# Side-chain swaps in a minibinder against UreF

The target was the urease accessory protein UreF from Burkholderiales.

Target sequence: MTPAQYAQLMRLSSPALPVGGFSYSQGLESAVELGIVKNEADAGQWIEETLHTVMTGCDAVIWIVLSRAWRLQDFNVIRQWNQWYYASRETAEARAETTQMGISLINLIGALQWASGNEYTLLTKLDAPCFPTVHACAVAALKLPEEAGVTALLFAWVENQVMAAIRTIPLGQTAGQRLLSALIPQLDLAVRAAQNMASQTPPAIRTLAPQYAVVAARHESQFSRLFRS

Starting minibinder: MTEEQKKIFAEFLEDDRELRAKNPDELWEKIENYLPNEKNRKKLDEYYKKLKEAGVTESELATFAEVAVLYFRLAYEKEQ

Computed backbone of the complex, before any changes:
């Protein structure tokens, strides 16, 4: 990668990027409030477990599938996986969040003219553009490698989790840096696992849907979705 | 969260200690075996009703489900 490509990658990972990302931390914040996560060690374990289950097995895999589809300009695959990701969000609030982040990033892509005319047209025509779909488009349009782009996605999520821990437990800034130091090597494992899963036919997906069934057996549609995934 | 909501959720986590699992694969297997059982579904419905009556929103219930799953992993690790 060139220095300019490194700078664009850092930009896409930055908490200053005007797309949000705040709800990525809702589970951690609730766990702190409930007394389940009480200190730095608990936060590290929480974030690491979530990284290797939720983010790796679902979000990162789907992101990689979408990234490859954008590079091939396979718009049917992009629409299908965007719809799947949207439907896989278990609440209206989670669906609204990923689409709001997606719309915000579409607006930025348009303002900065990162994408080609055909790519931008597809983005604006998606019924519910999810953040991973739009982020994968931005990475491809900026000529960034797949591995760099999925790493940027996962790092931004890890950083948001660490910032949530600093704010809510609370932790000092040095403790936050220790968490990042422990979690950054885990990204090597997560990216490789997600790439392997994305390369299977069909792509292997592992969701939190079964885990949500423990508390979320309140509606048949959520229950059925958890069993199908 | 209100203190009532926290109490109800804590009772659920303790009441279902059997869902504690050594790894995500074991947790998945336990949840799959747990959910088809009618007695277990009725118990979950009771906790769901209590949480709704205490003011928990649908979005908060999804967050609680995520917390519960990861708690069952964390609780197992702490018992080792």

All structures and outcomes described here are model predictions, and none was tested in the laboratory.

1. The binder swap Lys6Met, in helix 1, ranked lower than the starting design, which remained the parent for the next variant. Methionine kept a long, flexible side chain but removed the positive charge. Neither binder could be placed reliably on UreF, so contacts could not explain the drop.

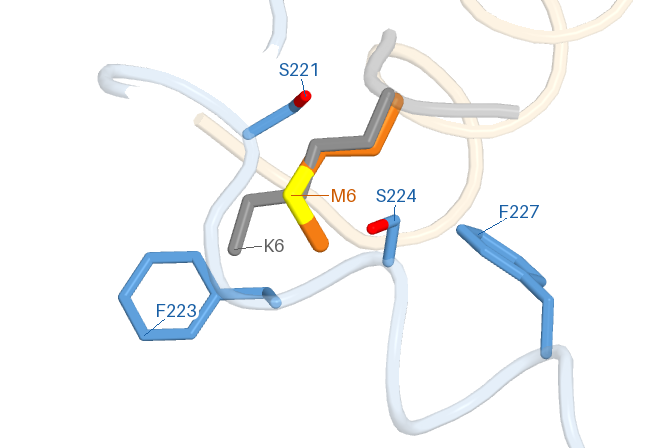
Lys6Met near target Ser221, Phe223, Ser224 and Phe227, with the old binder laid onto the new pose, the old side chain in gray, the new one in orange and target residues in blue. Only one of the repeated predictions is pictured each time, with dashes for its possible hydrogen bonds; the discussion ignores those that don't recur across predictions.

2. Leu74Phe, in the binder's helix 4, ranked far higher and became the parent. With leucine, the binder had no dependable placement. With phenylalanine it did: the residue lay against target Ile36, Asp42, Gln45 and Trp46, and its backbone formed a hydrogen bond to Gln45. The larger, flat ring probably covered the nonpolar surface around Ile36 and Trp46 more fully than leucine could, giving the helix an anchor.

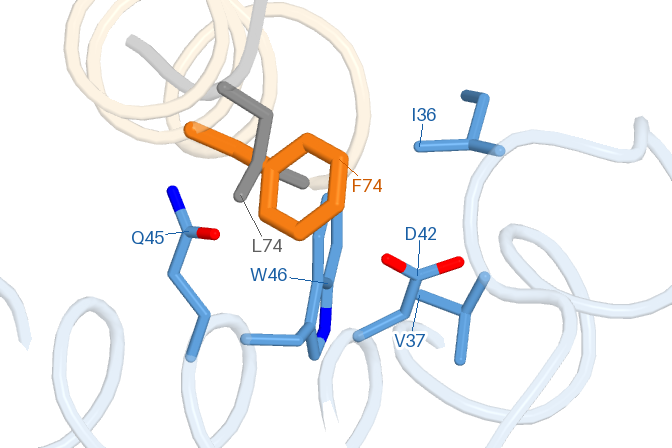
Leu74Phe with target Ile36, Val37, Asp42, Gln45 and Trp46.

3. One turn along the same helix, Glu77Arg ranked about level with the parent and was not kept. The glutamate had sat close to the like charge of target Glu49. Arginine formed salt bridges with target Glu48 and Glu49 and rested against Gln45, but binder Ala65 lost its contact with target Pro210. That loss may have offset the gain, or the salt bridges may have been worth little in competition with water.

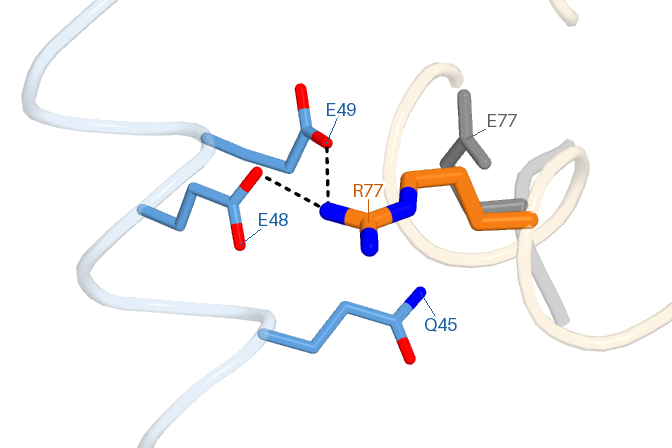
Glu77Arg beside target Gln45, Glu48 and Glu49.

4. With Lys6Arg the binder ranked lower, and the parent stood. Lysine had lain against target Glu33 and Leu34 and donated a hydrogen bond to the Glu33 backbone. Arginine retained only the Leu34 contact. Since both side chains are positive, charge alone seemed insufficient here; lysine's compact amino group probably suited that backbone better than arginine's broad guanidinium.

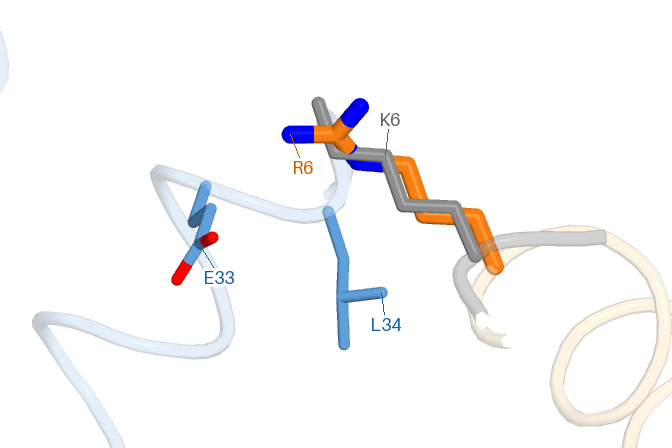
Lys6Arg next to target Glu33 and Leu34.

5. Asp45Glu, in the binder's helix 3, left the ranking essentially unchanged and was set aside. Aspartate had only grazed target Ala216, and the longer glutamate found no lasting contact. The binder shifted on the target, and its Ala65 again parted from target Pro210, which suggested that neither lost contact mattered much.

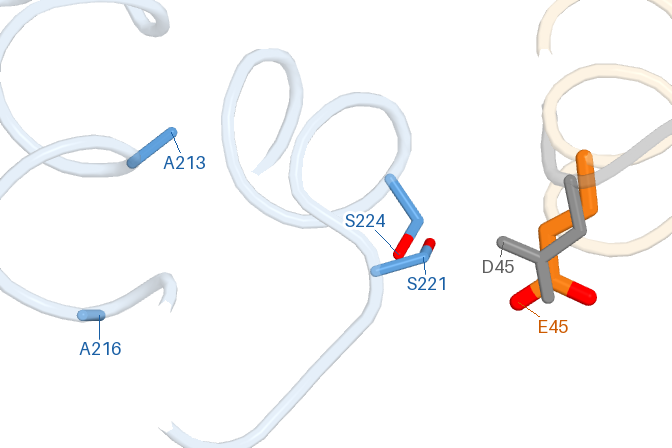
Asp45Glu with target Ala213, Ala216, Ser221 and Ser224.

6. The helix 4 variant Tyr71Val ranked far lower than the parent. Tyrosine had leaned on target Ile36, a residue also contacted by binder Phe74, whereas the valine variant had no reliable docked position. A short, branched side chain probably could not reach that patch, and valine's weaker preference for helices may have added to the cost.

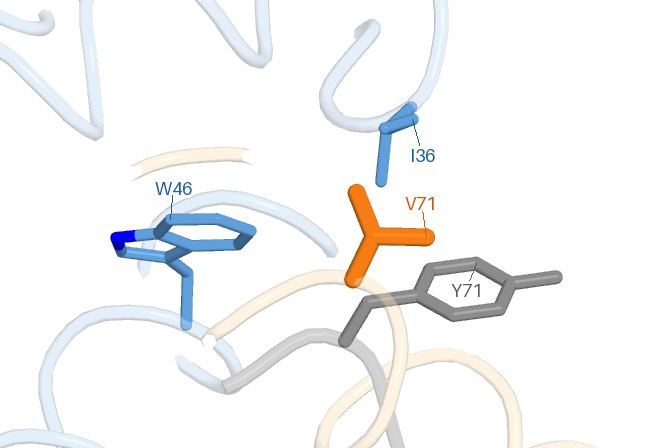
Tyr71Val near target Ile36 and Trp46.

7. Leu13Trp, in helix 1, sent the binder far lower in the ranking. Leucine had made only glancing contact with target Ile36, and with tryptophan the arrangement of the complex became uncertain. A light contact need not mean spare room: the bulky indole may have crowded either the target or the binder's own helices.

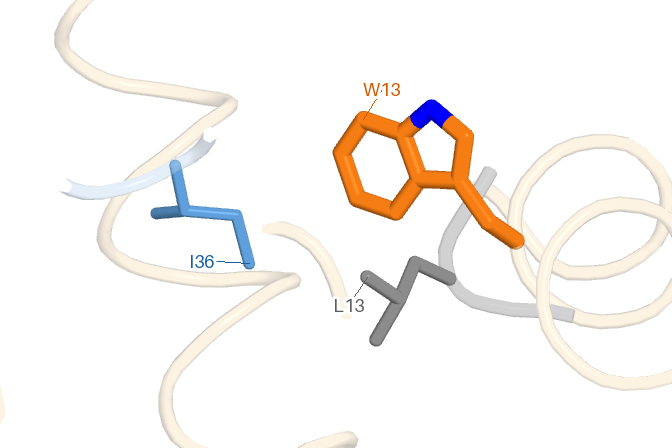
Leu13Trp beside target Ile36.

8. In the binder's helix 2, Glu32Phe ranked far lower, leaving the parent in place. Glutamate had just brushed target Phe223, but an aromatic ring at this position gave no well-defined complex. So slight an original contact did not explain so large a fall, although losing a charge and adding a hydrophobic ring may have disturbed the binder itself.

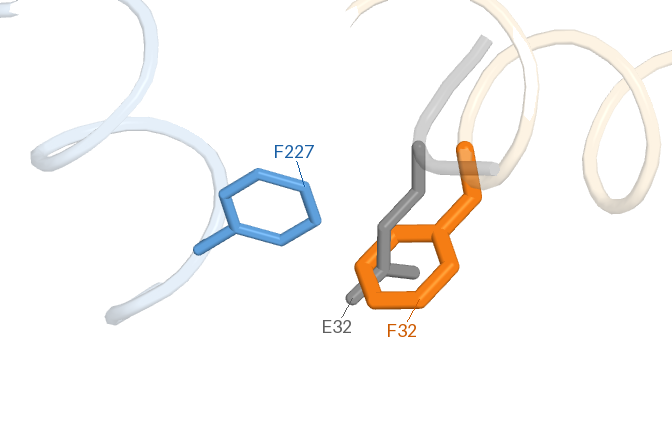
Glu32Phe with target Phe227, the variant laid onto the parent's pose.

9. Phe64Leu, in helix 4, ranked higher and joined Leu74Phe in a new parent. Phenylalanine had made no consistent contact with UreF, while leucine lightly touched target Leu34, and the binder changed position. That touch seemed too small to account for the gain by itself. The smaller side chain, still hydrophobic, may have let the helix settle more comfortably against the target.

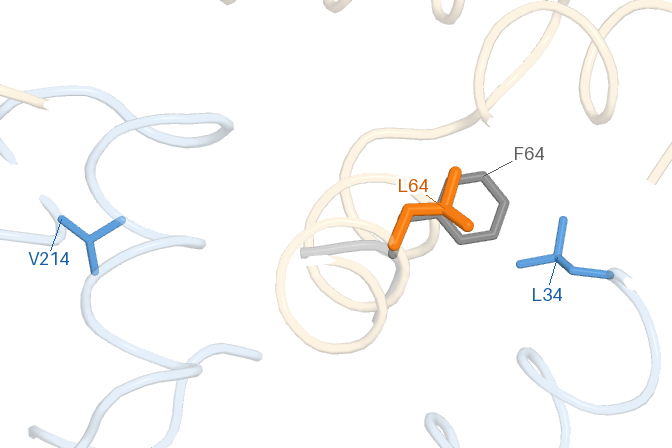
Phe64Leu with target Leu34 and Val214.

10. The charge reversal Lys6Glu ranked far lower than this parent. Binder Lys6 had still held its hydrogen bond to the backbone of target Glu33 and its contacts with Glu33 and Leu34; with glutamate, no trustworthy placement remained. A carboxylate cannot donate that hydrogen bond and was probably repelled by Glu33 as well. Methionine, arginine and glutamate had each fallen short of lysine, pointing to a need for both its charge and its shape.

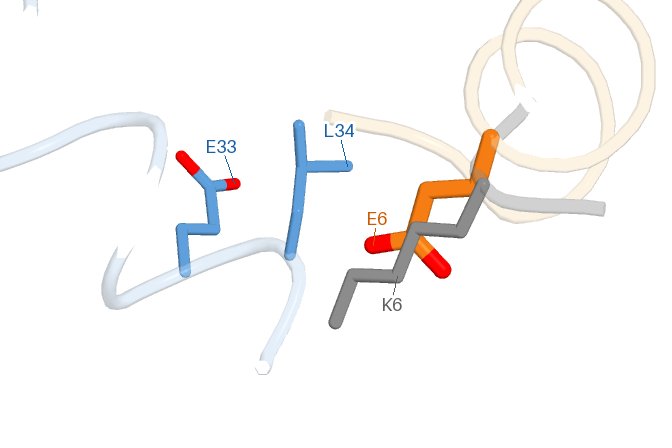
Lys6Glu near target Glu33 and Leu34.

11. Pro36Lys/Leu70Val, in binder helices 2 and 4, ranked far higher, and both swaps were carried forward. Binder position 36 had no persistent target contact before or after. Leu70 had rested on target Trp46 and Thr50, and valine kept both while adding Glu49. The binder also shifted, bringing its Glu66 against target Val54 and its Tyr71 against target Trp46. The shorter valine may have let helix 4 sit closer, and removing a proline may have steadied helix 2. Neither swap was tried alone, so the credit belonged to the pair.

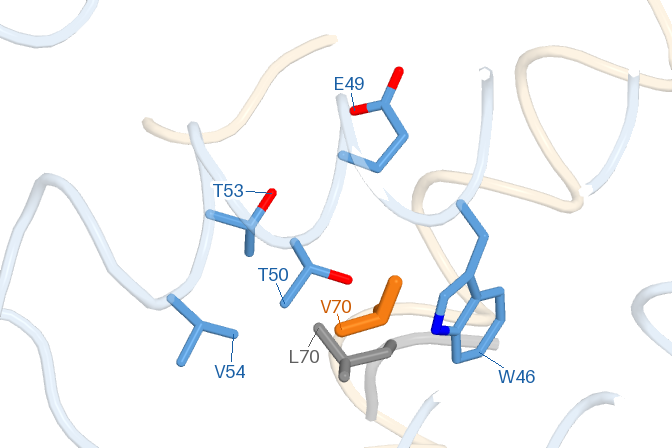
Leu70Val among target Trp46, Glu49, Thr50, Thr53 and Val54.

12. Tyr48Ile, in the binder's helix 3, made no real difference to the ranking and was not adopted. Neither tyrosine nor isoleucine engaged the target in a sustained way. The position apparently lay outside the working interface and could accommodate either an aromatic or a branched aliphatic side chain.

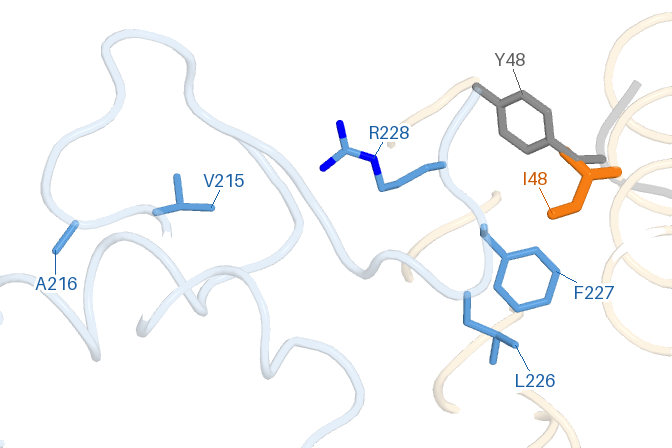
Tyr48Ile with target Val215, Ala216, Leu226, Phe227 and Arg228.

13. The binder carrying Phe9Lys, in helix 1, ranked far lower. Phenylalanine had pressed against target Leu34, as did binder Lys6 one turn away, and the variant could no longer be docked with any certainty. Trading the ring for a flexible, charged chain probably removed hydrophobic cover from Leu34 and put a charge where it was costly to bury.

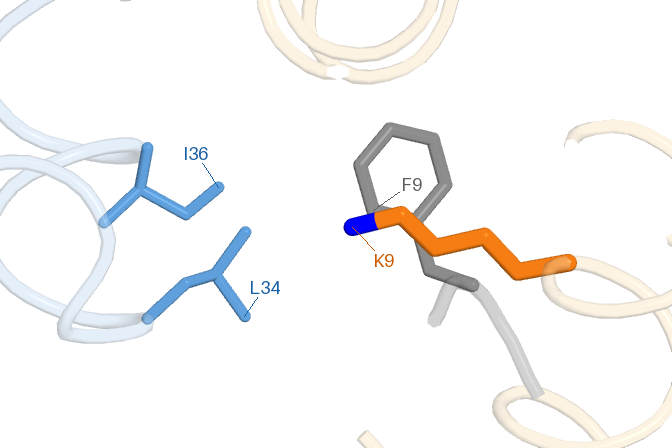
Phe9Lys beside target Leu34 and Ile36.

14. Near the end of helix 4, Lys78Arg ranked on a par with the parent, which was retained. Lysine had formed a salt bridge with target Asp42 and lain against Gln45. Arginine preserved the bridge and hydrogen-bonded to Gln45, while binder Ala62 gained a contact with target Glu90. These additions brought no clear benefit, and unlike binder position 6, this site seemed equally well served by either positive residue.

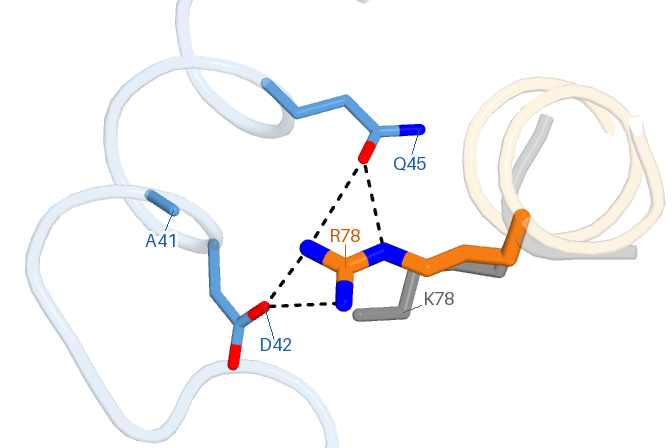
Lys78Arg with target Ala41, Asp42 and Gln45.

15. Asp45Asn/Glu66Asp, in binder helices 3 and 4, ranked much the same as the parent and did not replace it. Binder position 45 had no stable target contact with either side chain. Glu66 had lain against target Val54, whereas the shorter aspartate only skimmed target Leu208. The Val54 contact therefore looked dispensable, unless the two swaps had opposing effects that cancelled.

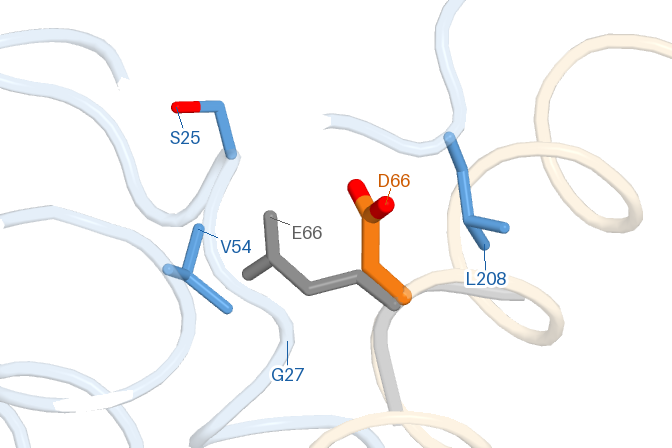
Glu66Asp near target Ser25, Gly27, Val54 and Leu208.

The best design overall was variant 11, which carried Pro36Lys/Phe64Leu/Leu70Val/Leu74Phe. It ranked far higher than the starting binder and had a confidently predicted interface.

Final sequence: MTEEQKKIFAEFLEDDRELRAKNPDELWEKIENYLKNEKNRKKLDEYYKKLKEAGVTESELATLAEVAVVYFRFAYEKEQ

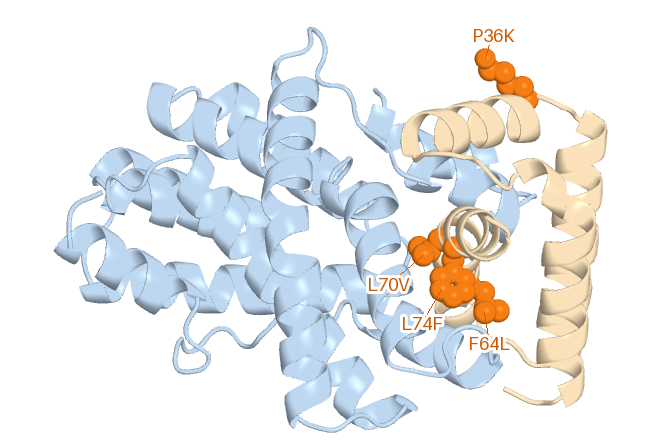
The whole final complex, with UreF in pale blue, the binder in pale orange and the side chains that differ from the start as orange spheres.

Against UreF, the predictions favored a hydrophobic face on binder helix 4, laid over target Ile36, Trp46 and Thr50. It combined aromatic rings at binder positions 71 and 74 with smaller aliphatic residues: leucine at 64 and valine at 70, the latter tested only together with lysine at 36. On helix 1, they favored Lys6 to reach the backbone of target Glu33 and Phe9 to cover target Leu34. At binder position 78, either lysine or arginine paired with target Asp42.

Other contacts in the final model were never varied. Binder Trp28 lay against target Thr53 and the stretch from Arg206 to Leu208, while binder Asp25 and Arg73 formed salt bridges with target Arg206 and Glu49, respectively.

In the binder, the predictions disfavored replacing Lys6, putting a positive charge at 9, shrinking Tyr71 to valine, and introducing tryptophan at 13 or phenylalanine at 32. Extra salt bridges at 77 and swaps in helix 3 gained nothing evident, which suggested that a close nonpolar fit mattered more here than added polar contacts at the edge.